# Binder design against 6,7-dimethyl-8-ribityllumazine synthase

The target is 6,7-dimethyl-8-ribityllumazine synthase.

Target sequence: MAGTEYTLPRATFGDPVKILIVVAPFYRDIADMLIAGATAEIEASGGTHEIVEVPGALEIPTAIGMADRMAKFDGYVALGCVIRGETTHYDTVCNDSSRGITLLGLQGTLVGNGILTVENRDQAVARADPTQMNKGAGAAAAALHLVALGRKWGGRRKGVGFLPEPDTTPSDHDKDAPKA

Starting minibinder sequence: SDEEEDEELAMMIIILLQALRDLRRAGDDSPEAREEMRELEQMIREAIAKLKDPELRRVAARELRRILSQ

Predicted complex (target, then binder):
């Protein structure tokens, strides 16, 4: 049953969602493709967005942390591209940017990670291209799903859940029935 | 790999911490809510214990403590 072949349904929201995209546009064409995918996904969910550029992948977690302290955004999308052999200290950049994003998440900052870490440019294009793997949309979808999960669980509160999120039609999978 | 395993654990911990935080903020004192909070807390502690990166463990444990002290 557990297939990663499924695409999760697009998140939908009762209240508006505002997403900050933080992009390291070192490779401008790759960044543009990632942004196109991410913005399309956010708009398809009914959300809005702003975009901030930073010099490199290492600056992304700090920028997100600064923005999250403003309490202006519901979630974040990190976009960038690191190519082995073209980025000095490739492993450090990849590990430190990913670790920074993970630490933010553990502290409650909701981030979809779309920083591409690849061996060459052809791989980057294939992942970024909205007509191919479209990883920018994937990162946006991840951020939106985290926001939606938080709102769903918050809606279980006695005083807030006067209209709990409606179950999508009950399927024949009644084994986990309690949606409440 | 250890790094991939930690990444998956961290995502689960992030989700569970958000759920616990939101459930506590709701202030629901029902037996059902208290049971759910106990289950979430236990799941979080078990997942934190499995993290191999000590900094991830420390940050996650600190956040759990902050939530529980609110």
């Amino acid at each position: 049953m557990a297939g990663t072949e499924y695409t999760l349904p697009r998140a939908t929201f009762g209240d508006p969602v505002k997403i900050l995209i933080v992009v390291a546009p070192f490779y401008r064409d790759i960044a543009d493709m990632l942004i196109a995918g991410a913005t399309a996904e956010i708009e398809a969910s009914g959300g809005t967005h702003e975009i901030v550029e930073v010099p490199g992948a290492l600056e992304i977690p700090t920028a997100i942390g600064m923005a999250d302290r403003m309490a202006k955004f519901d979630g974040y999308v990190a976009l960038g591209c690191v190519i082995r052999g073209e980025t000095t200290h490739y492993d450090t950049v990849c590990n430190d940017s990913s670790r920074g994003i993970t630490l933010l998440g553990l502290q409650g900052t909701l981030v979809g990670n779309g920083i591409l870490t690849v061996e060459n440019r052809d791989q980057a294009v294939a992942r970024a291209d909205p007509t191919q793997m479209n990883k920018g949309a994937g990162a946006a979808a991840a951020a939106l799903h985290l926001v939606a999960l938080g709102r769903k669980w918050g809606g279980r509160r006695k005083g807030v859940g006067f209209l709990p999120e409606p179950d999508t039609t009950p399927s024949d999978h009644d084994k986990d029935a309690p949606k409440a | 790999s250890d790094e991939e395993e930690d990444e998956e654990l961290a995502m689960m911990i992030i989700i569970l911490l958000q759920a616990l935080r939101d459930l506590r903020r709701a202030g629901d004192d029902s037996p059902e809510a208290r049971e759910e909070m106990r289950e979430l807390e236990q799941m979080i502690r078990e997942a934190i214990a499995k993290l191999k990166d000590p900094e991830l463990r420390r940050v996650a444990a600190r956040e759990l403590r902050r939530i529980l002290s609110q």

All structures and binding effects described here are computed rather than measured, and may be mistaken.

## Trial 1

The starting design is the first template, meaning the best design so far. Provided Q to N at position 18 and V to S at position 59 are present, the binder's hold on the target is predicted to loosen. In the template, Q18 on helix 1 grazes the target's G108, L110 and G150, while V59 on helix 3 rests against its L103 and Q107. The variant has no reliable modelled pose. Shorter reach at 18 or lost hydrophobic contact at 59 could be responsible, and neither change is kept.

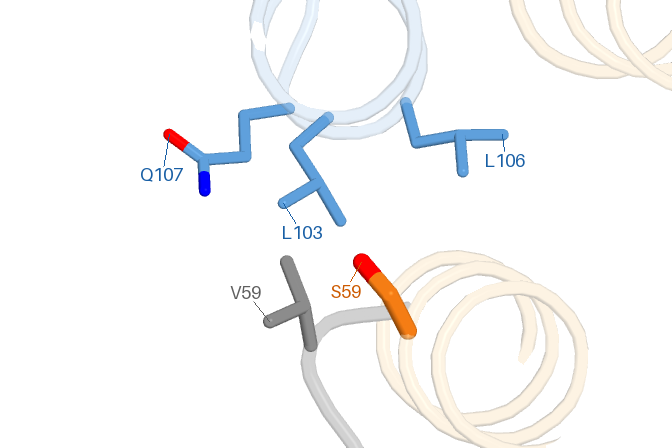
V to S at position 59 beside target L103, L106 and Q107, with the old side chain gray, the new one orange and target residues blue. Dashes in these pictures mark polar contacts in a single prediction; only those that persist from model to model count as bonds in the text.

## Trial 2

Introduced into the binder, E to A at position 35 gives a predicted affinity that is roughly conserved. Neither side chain makes lasting contact with the target from this site on helix 2. Although the pose shifts, the charge here appears to matter little, and the template stands.

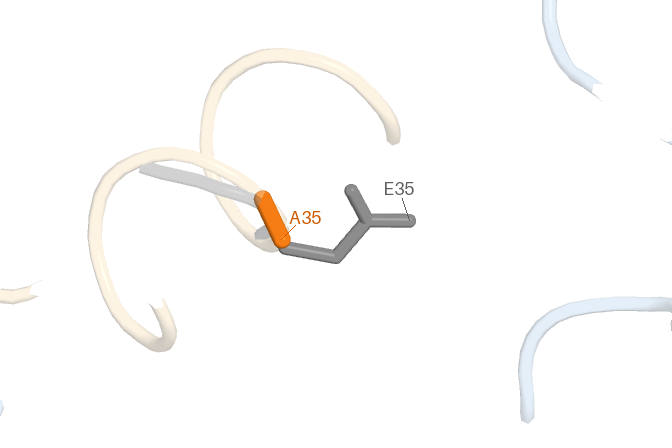
E to A at position 35, with the old binder laid onto the new pose and no target residue near enough to draw.

## Trial 3

Binding after A to L at position 10 and E to S at position 63 is predicted to be weaker. In the template, A10 on helix 1 lies at the edge of contact with target T102 and L106, and E63 on helix 3 leans on Q107. The variant cannot be placed with confidence. Leucine may crowd the interface, or serine may be too short to reach Q107. Both changes are discarded.

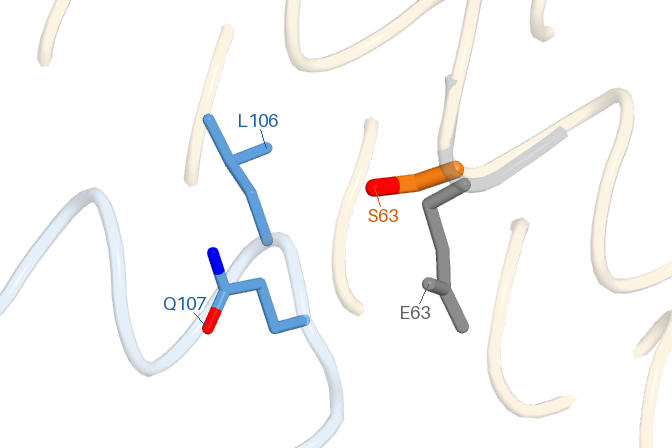
E to S at position 63 near target L106 and Q107, with the variant laid onto the earlier design's pose.

## Trial 4

Provided D to G at position 22 is present, the binder's hold is predicted to tighten greatly. D22, on helix 1, presses against target G154, whereas glycine only brushes G150, W153 and G154. The binder settles into a new pose in which its E7 hydrogen-bonds to S98, its A10 meets L106 and its Q18 hydrogen-bonds to the backbone of L146, although I15 loses contact with W153.

Aspartate probably sits poorly against this uncharged stretch of target helix, which offers its carboxylate no partner. Removing it may let the whole binder seat better. This variant becomes the template.

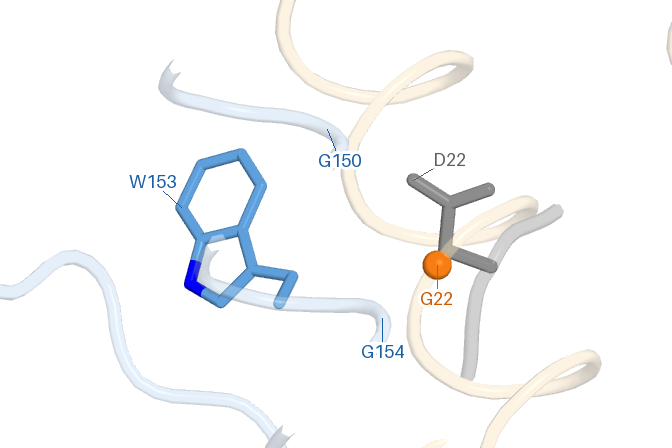
D to G at position 22 beside target G150, W153 and G154.

## Trial 5

Introduced into the binder, A to R at position 26 leaves the predicted affinity about the same. Alanine at this helix 1 site scarcely reaches the target. Arginine extends along G154, R156 and R157 and hydrogen-bonds to the backbone of R156. The binder's L23 also meets W153, while E7 loses its bond to S98. Bringing like charges together may offset the added contact, and the change is not retained.

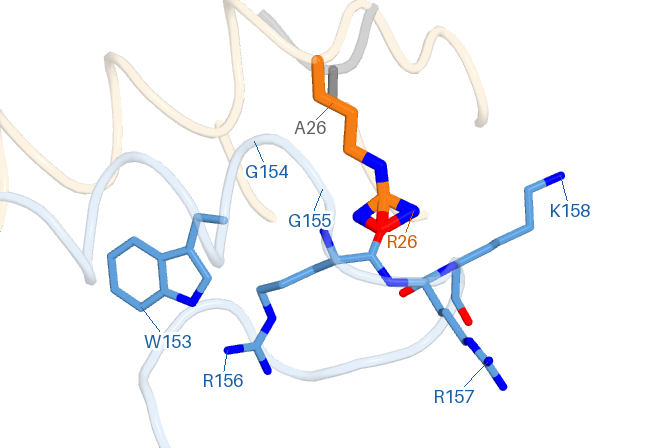
A to R at position 26 with target W153 and G154 through K158.

## Trial 6

Binding after A to K at position 19 and L to Y at position 56 is predicted to be stronger. On helix 1, lysine lies against target W153, as alanine did. On helix 3, tyrosine keeps leucine's contacts with L103 and L106 and extends to R99 and T102. Elsewhere in the binder, E7 moves its hydrogen bond from S98 to T102, Q18 gains contact with W153, and A60 leaves L106.

A broad ring with a polar tip plausibly suits a patch where leucines adjoin arginine and threonine, though this trial cannot divide the credit. Both changes enter the template.

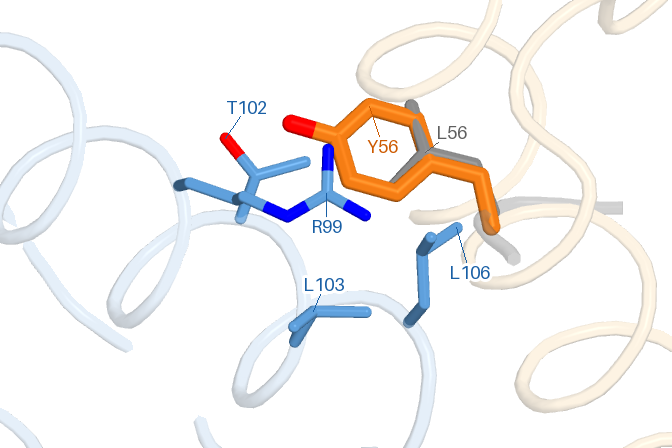
L to Y at position 56 against target R99, T102, L103 and L106.

## Trial 7

Provided G to A at position 22 is present, the binder's grip is expected to hold about steady. The added methyl group nestles against target G150 and W153, where glycine only skirted W153 and G154. There appears to be room for a small neutral side chain, which suggests that trial 4 owes more to removing aspartate than to any special property of glycine. The template keeps G22.

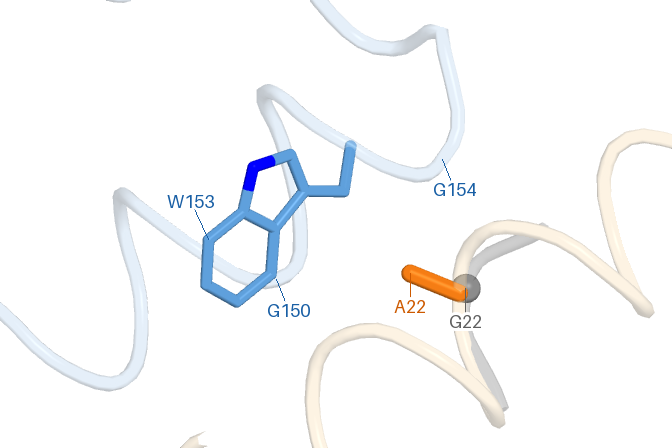
G to A at position 22 beside target G150, W153 and G154.

## Trial 8

Introduced together, E to Q at position 36 and Y to L at position 56 give a predicted affinity that is compromised. Position 36, on helix 2, has no persistent target contact either way. L56 still covers target T102, L103 and L106 but gives up R99. The binder's E7 returns from T102 to S98, and V59 loses L106 while A60 regains it. The lost ring is the likelier cause, since only that change lies in the interface. The template is unchanged.

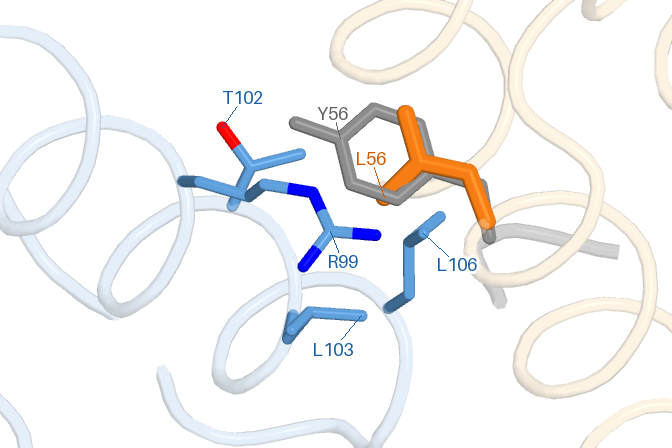
Y to L at position 56 against target R99, T102, L103 and L106.

## Trial 9

Binding after I to T at position 14 is predicted to be much the same. Isoleucine, on helix 1, lies over target G105 and L106. Threonine stays against G105 and hydrogen-bonds to the backbone of both residues. The binder's I15 gains L146, and E7 trades T102 for S98. Polar bonding seems to compensate for the lost hydrophobic surface without exceeding it, so I14 stays.

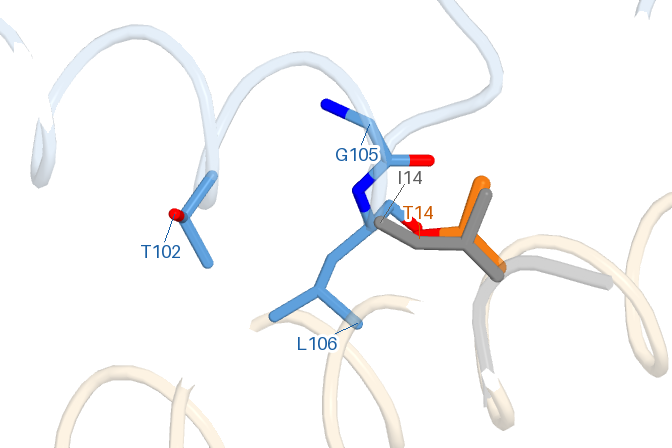
I to T at position 14 near target T102, G105 and L106.

## Trial 10

Provided Y to D at position 56 and E to Y at position 63 are present, the binder's hold is predicted to loosen sharply. D56 forms a salt bridge with target R99 and still touches L106, but abandons T102 and L103. Y63 spreads from Q107 onto L106 and G108, while the binder's E7 loses T102.

A likely explanation is that one salt bridge cannot repay the cost of uncovering L103 and placing a charge beside leucines, although Y63 may share the blame. Neither change is carried forward.

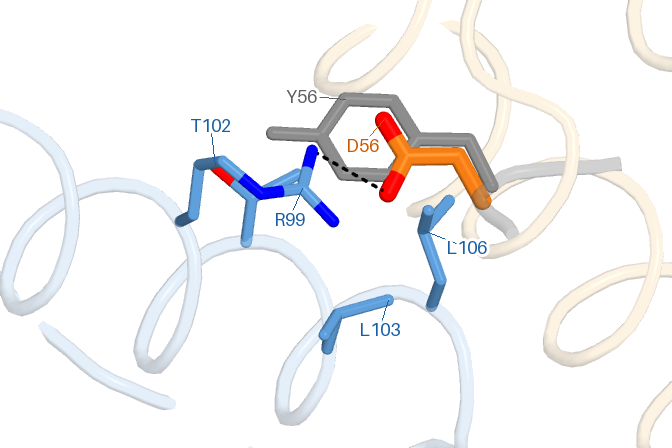
Y to D at position 56 against target R99, T102, L103 and L106.

## Trial 11

Introduced into the binder, E to R at position 36 and Y to L at position 56 lower the predicted affinity. R36 reaches A180 at the target's C-terminus. As in trial 8, L56 fails to reach R99, the binder's E7 loses T102, and V59 loses L106. The same decline with different residues at 36 strengthens the case for tyrosine at 56, which the template retains.

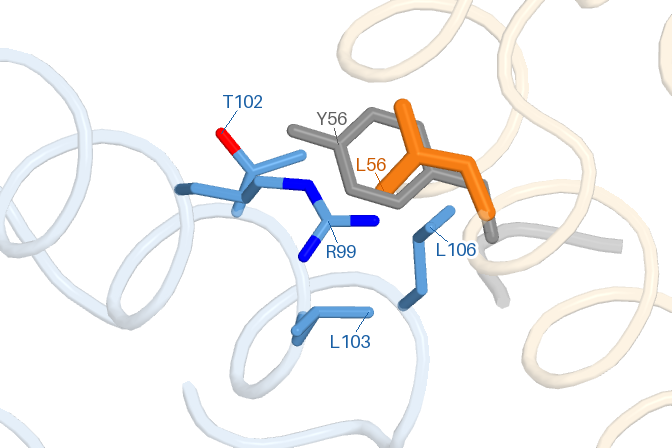
Y to L at position 56, shown with target R99, T102, L103 and L106.

## Trial 12

Binding after Q to L at position 18 and A to R at position 26 is predicted to be stronger. Q18 lies against target L110, G150 and W153 and hydrogen-bonds to the backbone of L146. Leucine gives up that bond but fits among L110, L146, L149, G150 and W153. R26 only grazes W153 and G154, where alanine rested on G154. The pose shifts, bringing the binder's E63 onto L106.

A pocket lined with leucines and tryptophan should favor a nonpolar occupant. Since R26 alone made little difference on an earlier template, L18 is the more probable source of the gain. Both changes join the template.

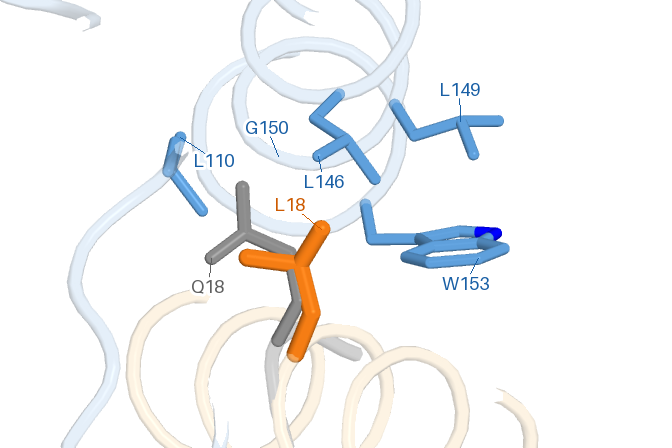
Q to L at position 18 among target L110, L146, L149, G150 and W153.

## Trial 13

Provided R to L at position 26 and E to I at position 55 are present, the binder's grip is predicted to hold roughly level. L26 settles on target G154 and G155. On helix 3, E55 lies along R99 and L103 and forms a salt bridge with R99, whereas isoleucine hardly reaches either. The bridge may be dispensable, or L26 may make up for it. The template stands.

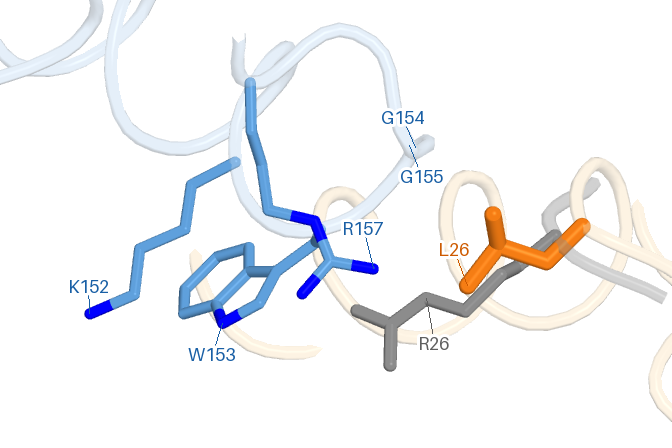
R to L at position 26 near target K152, W153, G154, G155 and R157.

## Trial 14

Introduced into the binder, E to Y at position 7 gives a predicted affinity that is essentially conserved. In the current pose, E7 on helix 1 makes only glancing contact with target S98 and T102, and tyrosine merely skims T102. The ring apparently finds little to cover at this edge, and it is not adopted.

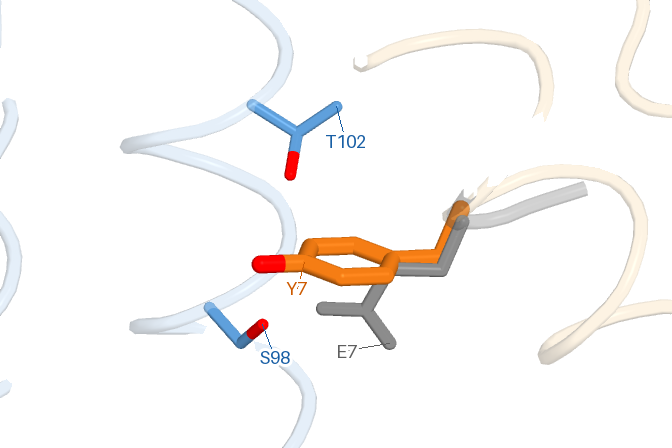
E to Y at position 7 near target S98 and T102.

## Trial 15

Binding after I to L at position 14 and E to W at position 55 is predicted to be weaker. L14 keeps target G105 but loses L106, which the binder's A60 now touches. W55 forfeits the salt bridge to R99 and makes little contact with R99 or L103. Because the bridge was lost without net cost in trial 13, a poorer fit at 14 or unused bulk at 55 may matter more. Both changes are dropped.

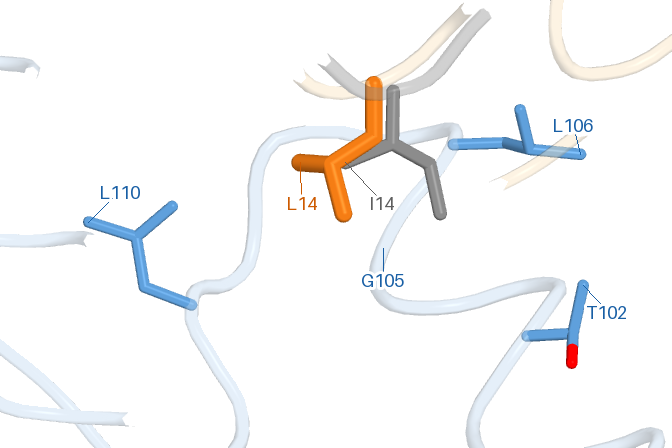
I to L at position 14 near target T102, G105, L106 and L110.

## Trial 16

Provided E to H at position 7 and I to T at position 13 are present, the binder's hold is expected to stay about the same. H7 only brushes target T102, and T13 on helix 1 keeps isoleucine's contact with L106. Both sites appear tolerant, and the template is kept.

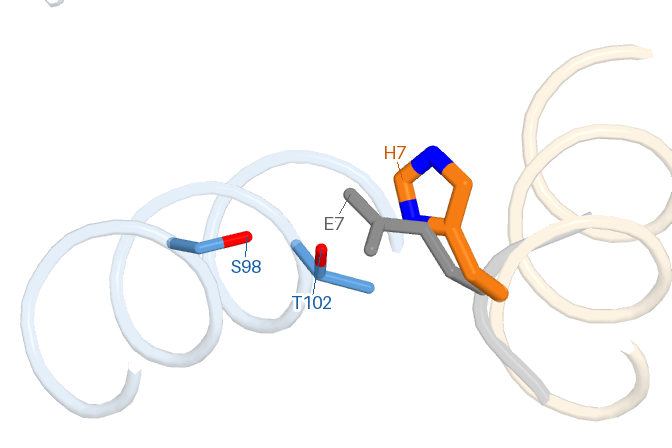
E to H at position 7 near target S98 and T102.

## The final design and what the target favors

The best design overall comes from trial 12 and carries L18, K19, G22, R26 and Y56. It has a confidently modelled interface and is predicted to bind far better than the starting design.

Final sequence: SDEEEDEELAMMIIILLLKLRGLRRRGDDSPEAREEMRELEQMIREAIAKLKDPEYRRVAARELRRILSQ

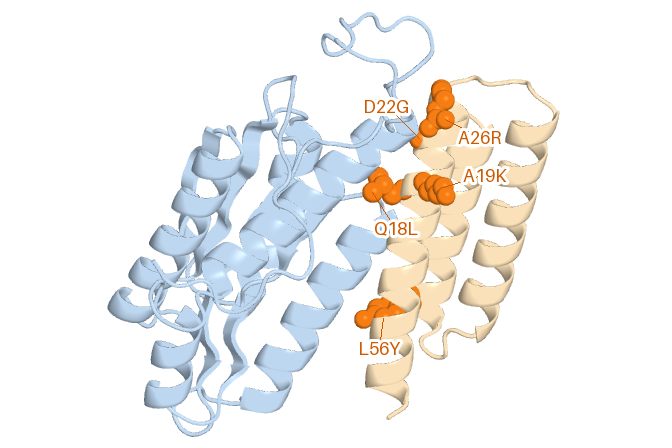
The final complex, with the target pale blue, the binder pale orange and side chains that differ from the start as orange spheres.

The predictions favor a binder that covers two neighboring, largely hydrophobic patches. At the first, binder position 18 suits leucine, enclosed by target L110, L146, L149, G150 and W153, with I15 and K19 also against W153. Position 22 is best kept small and uncharged, as glycine or alanine.

At the second, position 56 favors tyrosine spanning target R99, T102, L103 and L106. The binder's A10, I13, I14, V59 and E63 gather around L106, with threonine tolerated at 13 or 14. Its D53 and E55 form salt bridges with R99, though the latter may be replaceable. Positions 7, 26 and 35 accept the alternatives tried with little predicted effect.

The clearest thing to avoid is aspartate at 22. On the evidence of paired changes, the predictions also disfavor leucine or aspartate at 56, and warrant caution over asparagine at 18, serine at 59 or 63, leucine at 10 or 14, tryptophan at 55 and tyrosine at 63.